# Tuning a minibinder against a Knr4/Smi1-like protein

The starting design is a helical minibinder of 63 residues, set against a Knr4/Smi1-like domain-containing protein from Sutterellaceae. Its first helix lays an arginine-rich face along a largely acidic surface, and its second helix adds contacts at one edge.

Target sequence: MVDEFIQWLSAQNWKVIPAETATPIPEDVLSRYGHAIPQSWLNFAGKLAKCEDQTGNKWFLVGPDFKPAKTEDDWSWNELELMGLDAAGKDKKWAKEVTDFWDTHFPIYLCTDPEYYYYAIDIEDGSVITSTEPDFEERAKHVAGSFPEFLAKIVSGAIKL

Starting binder sequence: MDEEERMRLLRRARRLETKIERIERRYEKYKNDPDIDPSILEDMEEKIKEYKKELEEVEKKLQ

The predicted pose of the binder on its target:
């Protein structure tokens, strides 16, 4: 499914750049999720150096995206979590709610225009969920039972990016 | 200004707008709750003010 999706997405005029060598996901990211990030996603993320639409405002997170941000305008892999922690400020209860959510939901896709939304893998069951701004950690909706099913739904048009 | 710089400023503005809306929604829930530490409300008010000032500056550059 992964290779077929990559071919299909390239045909949809996305910027899909193969990786010459896989960029590994940093160990601190893997351990944060108890090494439970699905292998299907790891295979997908390892095949690509870049996976974004023509505007750069919609992208799948792939191996190089997990490198530390170089400037404050660079997007961190966990930027939605960082935005939530910044908003929470001195509210330790709210900050804990943000951290608890992102400790169990691994982001795999981001959109920043015309509005912010994401897809993430629920680490507890491997399902894919989505939510939108301003409260990313609330009212998350289940959209697929697995990452391969998520990709299949995009190809079929059941999920529109 | 060039297109790359314009897009960077637009993304910064959208990030600020999301942050403002997020804090404002929570502030409305908190402002009448007697269990909320007043210093949390003060922090929220300061952040909203700072974000709105930053947003205004970005919007001026985009004009």
């Amino acid at each position: 499914m992964v290779d077929e999706f990559i071919q299909w997405l390239s045909a949809q005029n996305w910027k899909v750049i193969p990786a010459e060598t896989a960029t590994p996901i940093p160990e601190d990211v893997l351990s944060r999720y108890g090494h439970a990030i699905p292998q299907s996603w790891l295979n997908f993320a390892g095949k690509l150096a870049k996976c974004e639409d023509q505007t750069g405002n919609k992208w799948f997170l792939v191996g190089p995206d997990f490198k530390p941000a170089k400037t404050e305008d660079d997007w961190s892999w966990n930027e939605l979590e960082l935005m939530g922690l910044d908003a929470a400020g001195k509210d330790k209860k709210w900050a804990k709610e943000v951290t608890d959510f992102w400790d169990t939901h691994f982001p795999i896709y981001l959109c920043t225009d015309p509005e912010y939304y994401y897809y993430a893998i629920d680490i507890e069951d491997g399902s894919v969920i989505t939510s939108t701004e301003p409260d990313f950690e609330e009212r998350a909706k289940h959209v697929a039972g697995s990452f391969p099913e998520f990709l299949a739904k995009i190809v079929s048009g059941a999920i529109k990016l | 200004m060039d297109e790359e710089e314009r897009m960077r400023l637009l993304r910064r503005a959208r990030r600020l707008e999301t942050k403002i809306e997020r804090i404002e929604r929570r502030y409305e829930k908190y402002k009448n709750d007697p269990d909320i530490d007043p210093s949390i409300l003060e922090d929220m008010e300061e952040k909203i003010k700072e974000y709105k000032k930053e947003l205004e500056e970005v919007e001026k550059k985009l004009q």

Binder Arg8, Arg12 and Arg15 meet the target's Glu72, Asp73 and Glu79. Binder Thr18 and Arg22 lie over a more hydrophobic patch formed by target Met83, Ala87, Trp94, Pro134 and Phe136, and binder Arg26 reaches target Glu97 and Glu138. The second helix touches target Asp86, Lys90 and Asp91.

All structures here are models, and the outcomes drawn from them are predictions rather than measurements. Each variant is built from, and compared with, the best design so far, called the parent.

## Variant 1

Q: What does Arg15Lys/Arg22Lys/Arg26Asp do to the complex?

A: It is predicted to destabilize it greatly. Lys15 keeps the salt bridge to target Glu79, but Lys22 loses those to target Asp135 and Glu137, and Asp26 those to Glu97 and Glu138. The binder also shifts. Lost charge pairing is a likely cause, though no single substitution can be blamed.

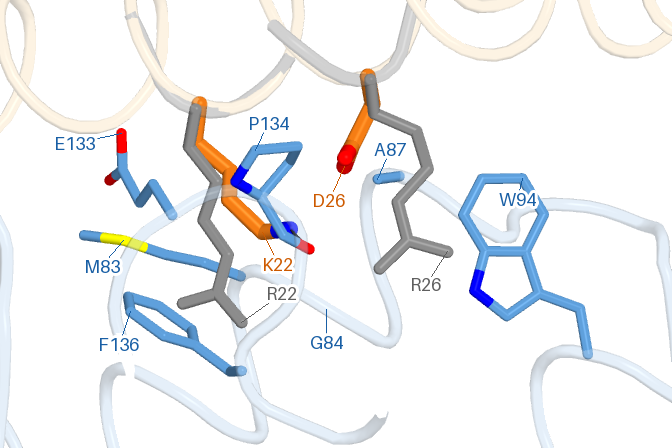
Arg22Lys/Arg26Asp near target Met83, Trp94 and Pro134, with the parent overlaid on the new pose (old side chains gray, new ones orange, target residues blue). In every panel, a dashed line is a polar contact in that particular model; the description keeps to bonds found in a majority of the models.

## Variant 2

Q: How does Arg26Glu/Tyr51Thr, with one substitution on each helix, fare?

A: The modelled interaction gets weaker. Glu26 still rests against target Trp94, but gives up arginine's salt bridges and brings negative charge near target Asp135 and Glu138. The short Thr51 loses tyrosine's hydrogen bond to target Asp86. Either change could contribute.

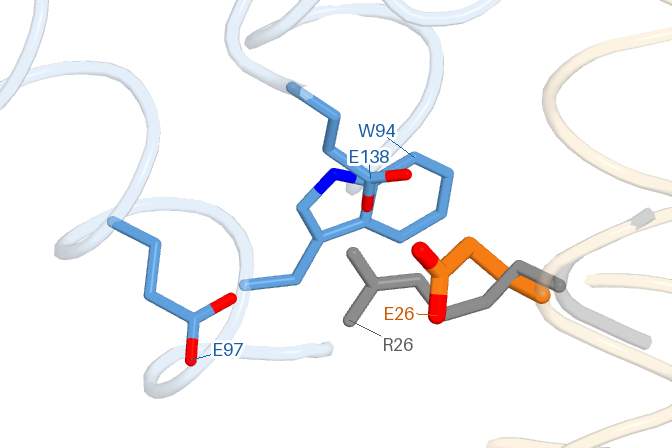
Arg26Glu beside target Trp94, Glu97 and Glu138.

## Variant 3

Q: What follows from Tyr51Lys on the second helix?

A: Predicted stability is about the same, so the parent stays. A salt bridge to target Asp86 replaces the hydrogen bond to that residue, apparently an even exchange.

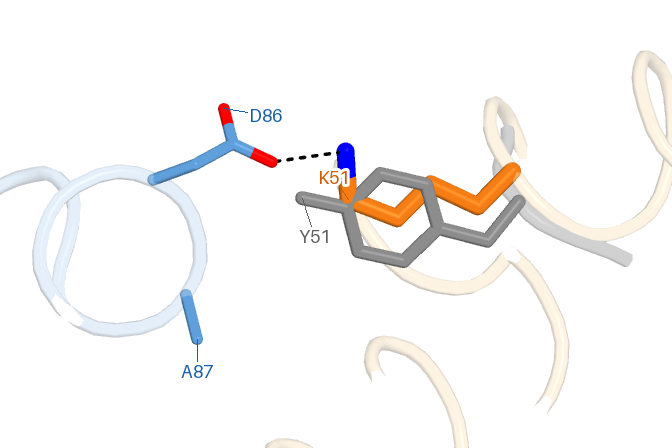
Tyr51Lys beside target Asp86 and Ala87.

## Variant 4

Q: What happens with Arg26Glu alone?

A: The modelled interaction gets much weaker. Contact with target Trp94 survives, but the bridges to target Glu97 and Glu138 give way to probable repulsion from Asp135 and Glu138. This suggests that the acidic cluster wants a positive partner. The contacts do not clearly explain why the penalty is smaller alongside Tyr51Thr.

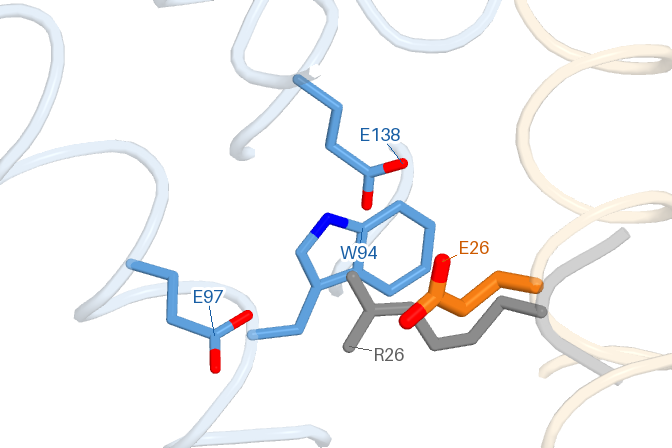
Arg26Glu with target Trp94, Glu97 and Glu138.

## Variant 5

Q: How does the neighbouring Arg25Lys compare?

A: It leaves the modelled interaction essentially unchanged and is not kept. Lysine loses contact with target Pro134 but retains the bridge to target Asp135, so either positive side chain seems adequate.

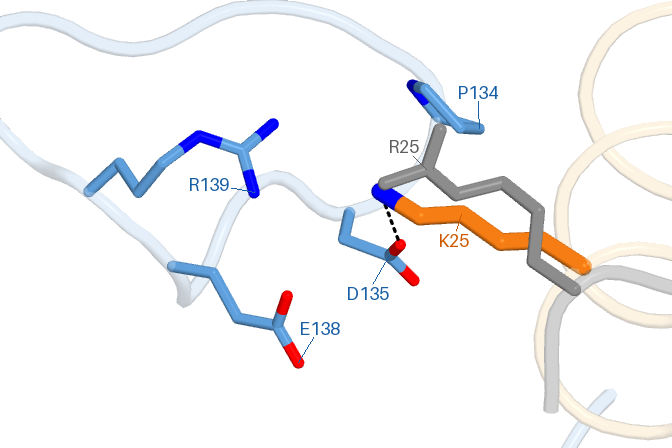
Arg25Lys near target Pro134, Asp135 and Arg139.

## Variant 6

Q: What is the effect of Arg14Phe/Ile23Tyr?

A: The pair is predicted to destabilize the complex severely. In the parent, Arg14 pairs with target Asp113 and Ile23 sits against target Ala87. The aromatic rings may fit poorly, but the binder cannot be placed reliably, so there are no new contacts to interpret.

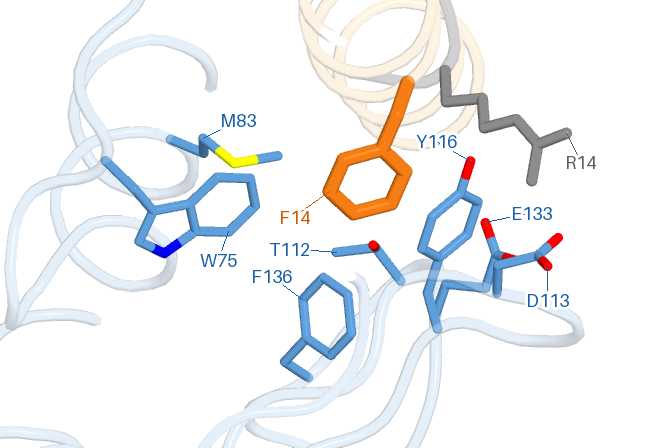
Arg14Phe with target Asp113, Tyr116 and Glu133.

## Variant 7

Q: How does the complex respond to Arg8Lys/Ile40Val?

A: The modelled interaction weakens. Lys8 loses arginine's hold on target Asp73, and Val40 only grazes target Asp91, against which isoleucine rested. Both substitutions preserve chemical character but shorten the side chain, so lost reach is a plausible cause.

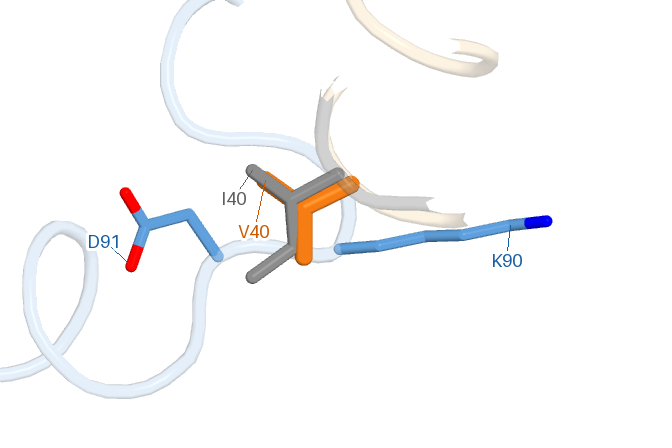
Ile40Val near target Lys90 and Asp91.

## Variant 8

Q: What comes of Arg15Ile/Arg26Ile?

A: A less stable complex is predicted. Ile15 lies against target Trp75 and Met83, and Ile26 against target Trp94, but the bridges to target Glu79, Glu97 and Glu138 disappear. Hydrophobic contact apparently does not cover the combined loss.

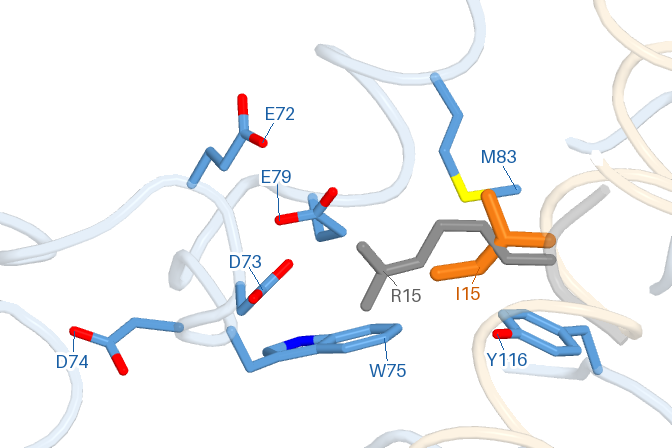
Arg15Ile among target Trp75, Glu79 and Met83.

## Variant 9

Q: Where does Arg14Val leave the design?

A: Predicted stability hardly moves, and the parent stays. Valine trades the bridge to target Asp113 for contact with the ring of target Tyr116, which suggests that this bridge is dispensable.

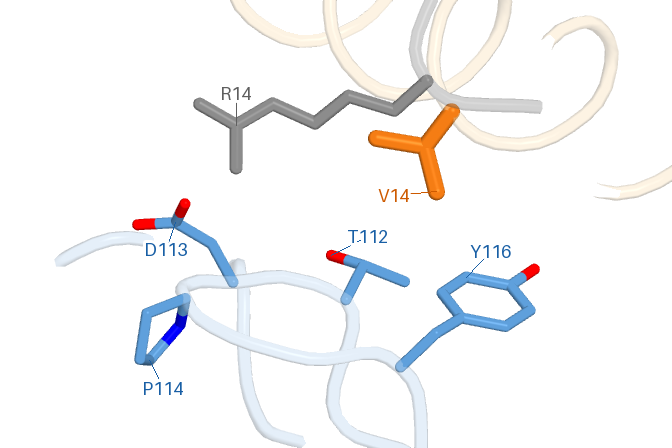
Arg14Val near target Asp113 and Tyr116.

## Variant 10

Q: What does Arg8Lys/Tyr30Asp/Lys47Ser do?

A: It is predicted to destabilize the complex. Lys8 again lets go of target Asp73, and Ser47 loses lysine's salt bridge and backbone hydrogen bond to target Asp86. Asp30 sets a like charge beside target Asp91, formerly tyrosine's hydrogen-bond partner. All of these could worsen the match to the acidic surface.

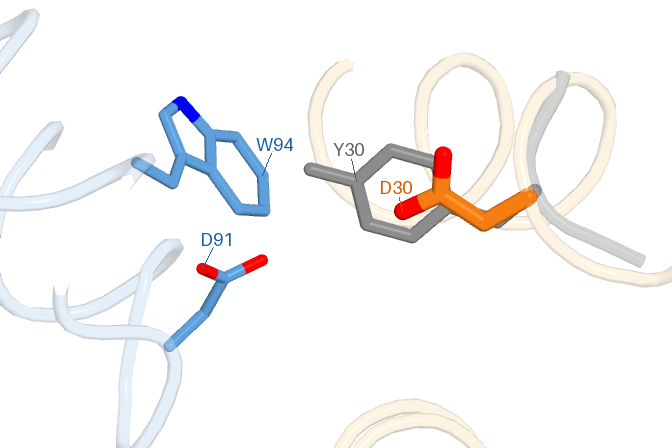
Tyr30Asp beside target Asp91 and Trp94.

## Variant 11

Q: How does Arg14Lys fare?

A: The modelled interaction gets stronger, and this variant becomes the parent. Lysine bridges to target Glu133 instead of Asp113 and lies against target Tyr116. Valine also touched that ring without a gain, so the benefit may come from combining ring contact with a new charge pair.

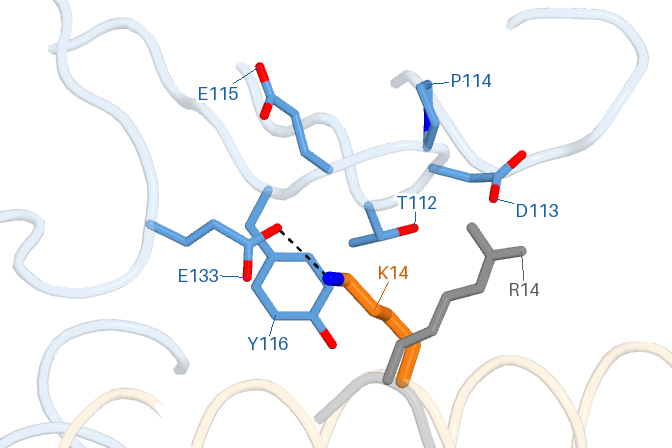
Arg14Lys among target Asp113, Tyr116 and Glu133.

## Variant 12

Q: What happens with Lys14Met/Arg15Lys/Arg26Phe?

A: The modelled interaction becomes far weaker. No dependable binding arrangement emerges, so the new contacts are unknown. Uncharged Met14 and Phe26 cannot, however, reproduce the parent's bridges to target Glu133, Glu97 and Glu138, which may account for the decline.

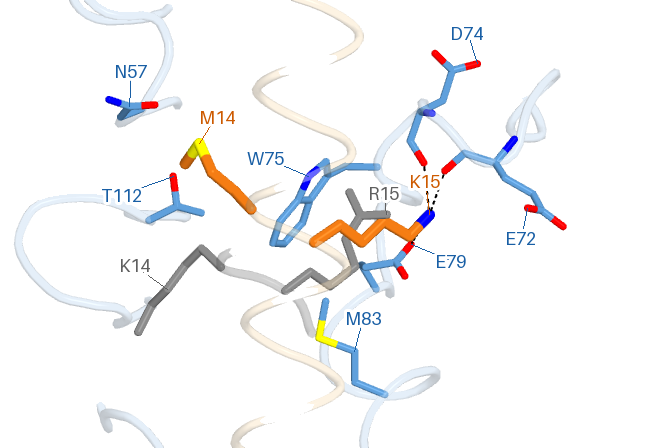
Lys14Met/Arg15Lys with target Trp75, Glu79 and Met83.

## Variant 13

Q: What is the effect of Thr18Val/Ile40Leu/Tyr51Phe?

A: The set is predicted to stabilize the complex, and all three substitutions are carried forward. Val18 gives up a hydrogen bond to target Glu133 and adds contact with target Pro134 and Phe136. Leu40 still meets target Asp91, while Phe51 leans on target Asp86 without tyrosine's hydrogen bond. A better hydrophobic fit is plausible, but no substitution is tested separately.

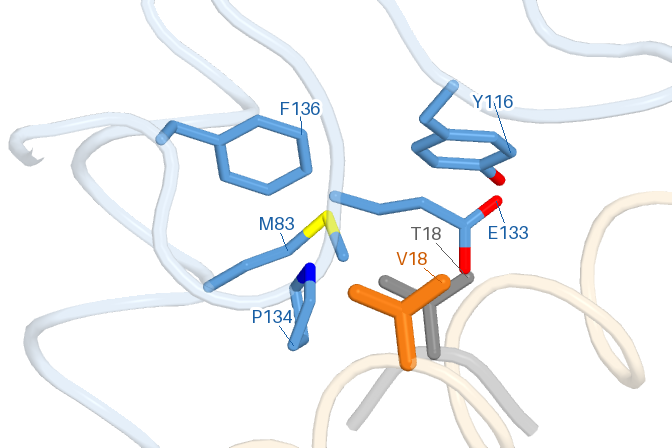
Thr18Val among target Met83, Glu133, Pro134 and Phe136.

## Variant 14

Q: How does Met7His/Arg15Met/Glu21Gly compare with the new parent?

A: The modelled interaction holds steady, and the set is not kept. His7 gains hydrogen bonds to target Asn57 and the Thr55 backbone. Met15 stays against target Met83 but loses the bridge to target Glu79. Gly21 removes a like charge near target Glu133, along with most contact with Pro134. Gains and losses may cancel.

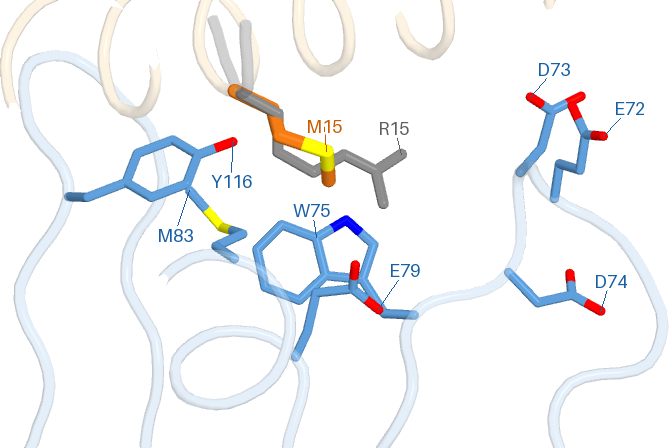
Arg15Met near target Asp73, Glu79 and Met83.

## Variant 15

Q: What follows from Arg11Tyr/Glu21Lys/Leu40Arg?

A: No real change in stability is predicted, so the parent stays. Lys21 and Arg40 form bridges to target Glu133 and Asp91, respectively. Perhaps offsetting these, Arg40 approaches the positive target Lys93, and Tyr11 loses hydrogen bonds to target Asn57 and the Gly56 backbone.

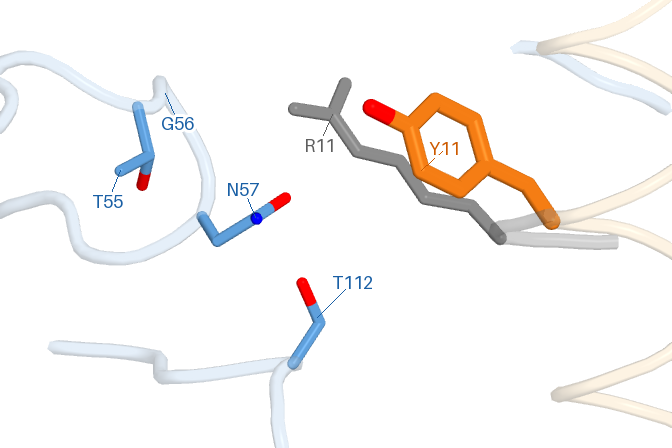
Arg11Tyr near target Thr55, Gly56 and Asn57.

## Variant 16

Q: What does Arg22Met/Ile23Val do at the centre of the interface?

A: It strengthens the modelled interaction, and both substitutions enter the parent. Met22 forfeits the bridges to target Asp135 and Glu137, but keeps contact with target Ala87, Trp94 and Pro134 and adds Met83, Gly84 and Phe136. A flexible, nonpolar side chain seems well suited to this patch. Val23 touches target Ala87, as isoleucine did.

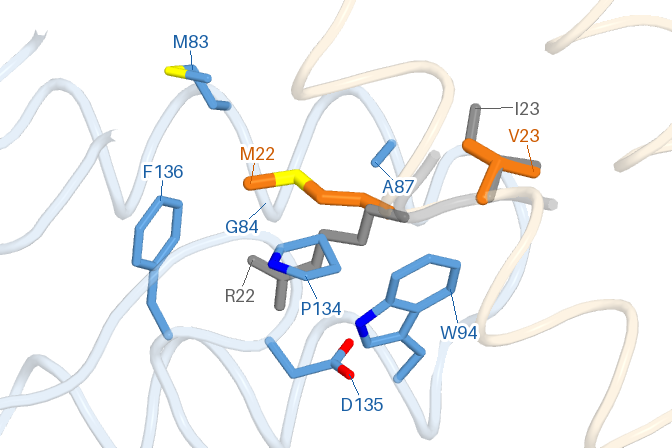
Arg22Met/Ile23Val among target Met83, Ala87, Trp94 and Phe136.

## Variant 17

Q: What happens with the reversal Val23Ile?

A: Predicted stability stays level, and Val23 remains. Either side chain rests on target Ala87. Because restoring isoleucine makes little difference, the preceding gain can be traced to Met22.

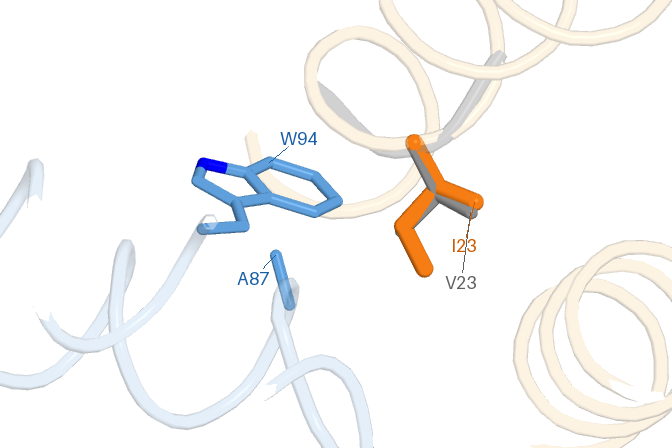
Val23Ile beside target Ala87 and Trp94.

## Variant 18

Q: How does Arg8Leu/Glu21Lys/Lys29Gln fare?

A: The modelled interaction is about as strong as before, and the parent stays. Leu8 still touches target Asp73, without a salt bridge, and Gln29 loses the bridge to target Glu138. Lys21 gains one to target Glu133, which may compensate.

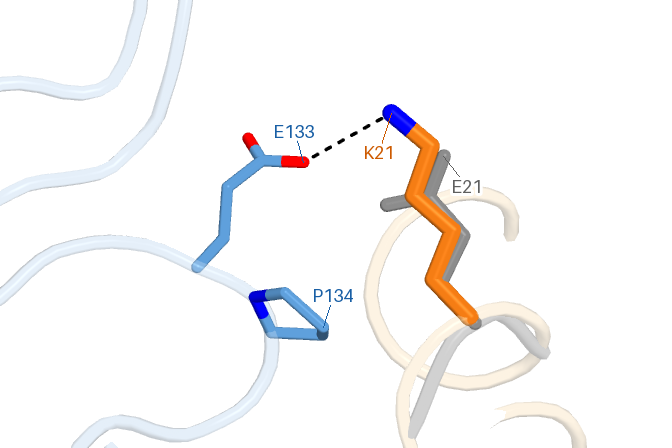
Glu21Lys beside target Glu133 and Pro134.

## The resulting design

The best design is variant 16, which carries Arg14Lys/Thr18Val/Arg22Met/Ile23Val/Ile40Leu/Tyr51Phe. Its interface is modelled with confidence, and its complex is predicted to be far more stable than the starting one.

Final binder sequence: MDEEERMRLLRRAKRLEVKIEMVERRYEKYKNDPDIDPSLLEDMEEKIKEFKKELEEVEKKLQ

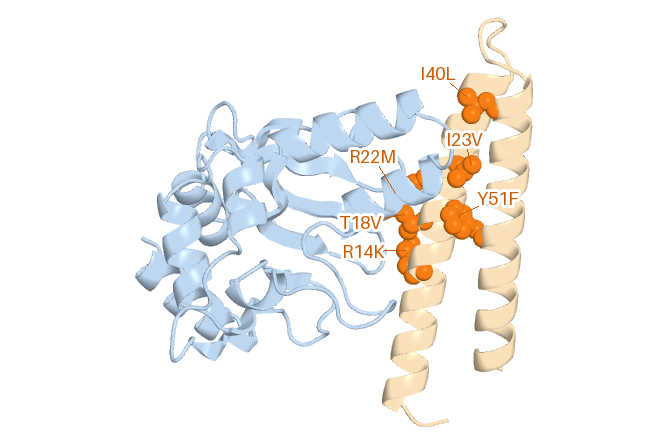
The whole final complex, with the target pale blue, the binder pale orange and side chains that differ from the start shown as orange spheres.

## What this target wants from a binder

The predictions favor a nonpolar centre flanked by positive charges. Binder position 22 suits methionine, which reaches the patch around target Met83, Trp94 and Phe136. Val18 shares this patch, although its benefit is seen only together with Leu40 and Phe51. Position 23 accepts valine or isoleucine.

Around that centre, the clearest preferences are for binder Lys14, against target Tyr116 and Glu133, and binder Arg26, paired with target Glu97 and Glu138. Binder Arg15, Tyr30 and Lys47 engage target Glu79, Asp91 and Asp86, respectively, but their individual value is untested. Position 25 takes arginine or lysine, and extra salt bridges do not automatically improve predicted binding.

The predictions argue most clearly against an acidic residue at binder position 26, and every variant that replaces this arginine fares worse. They also disfavor aromatic rings at positions 14 and 23 together, and shortening several outer side chains at once.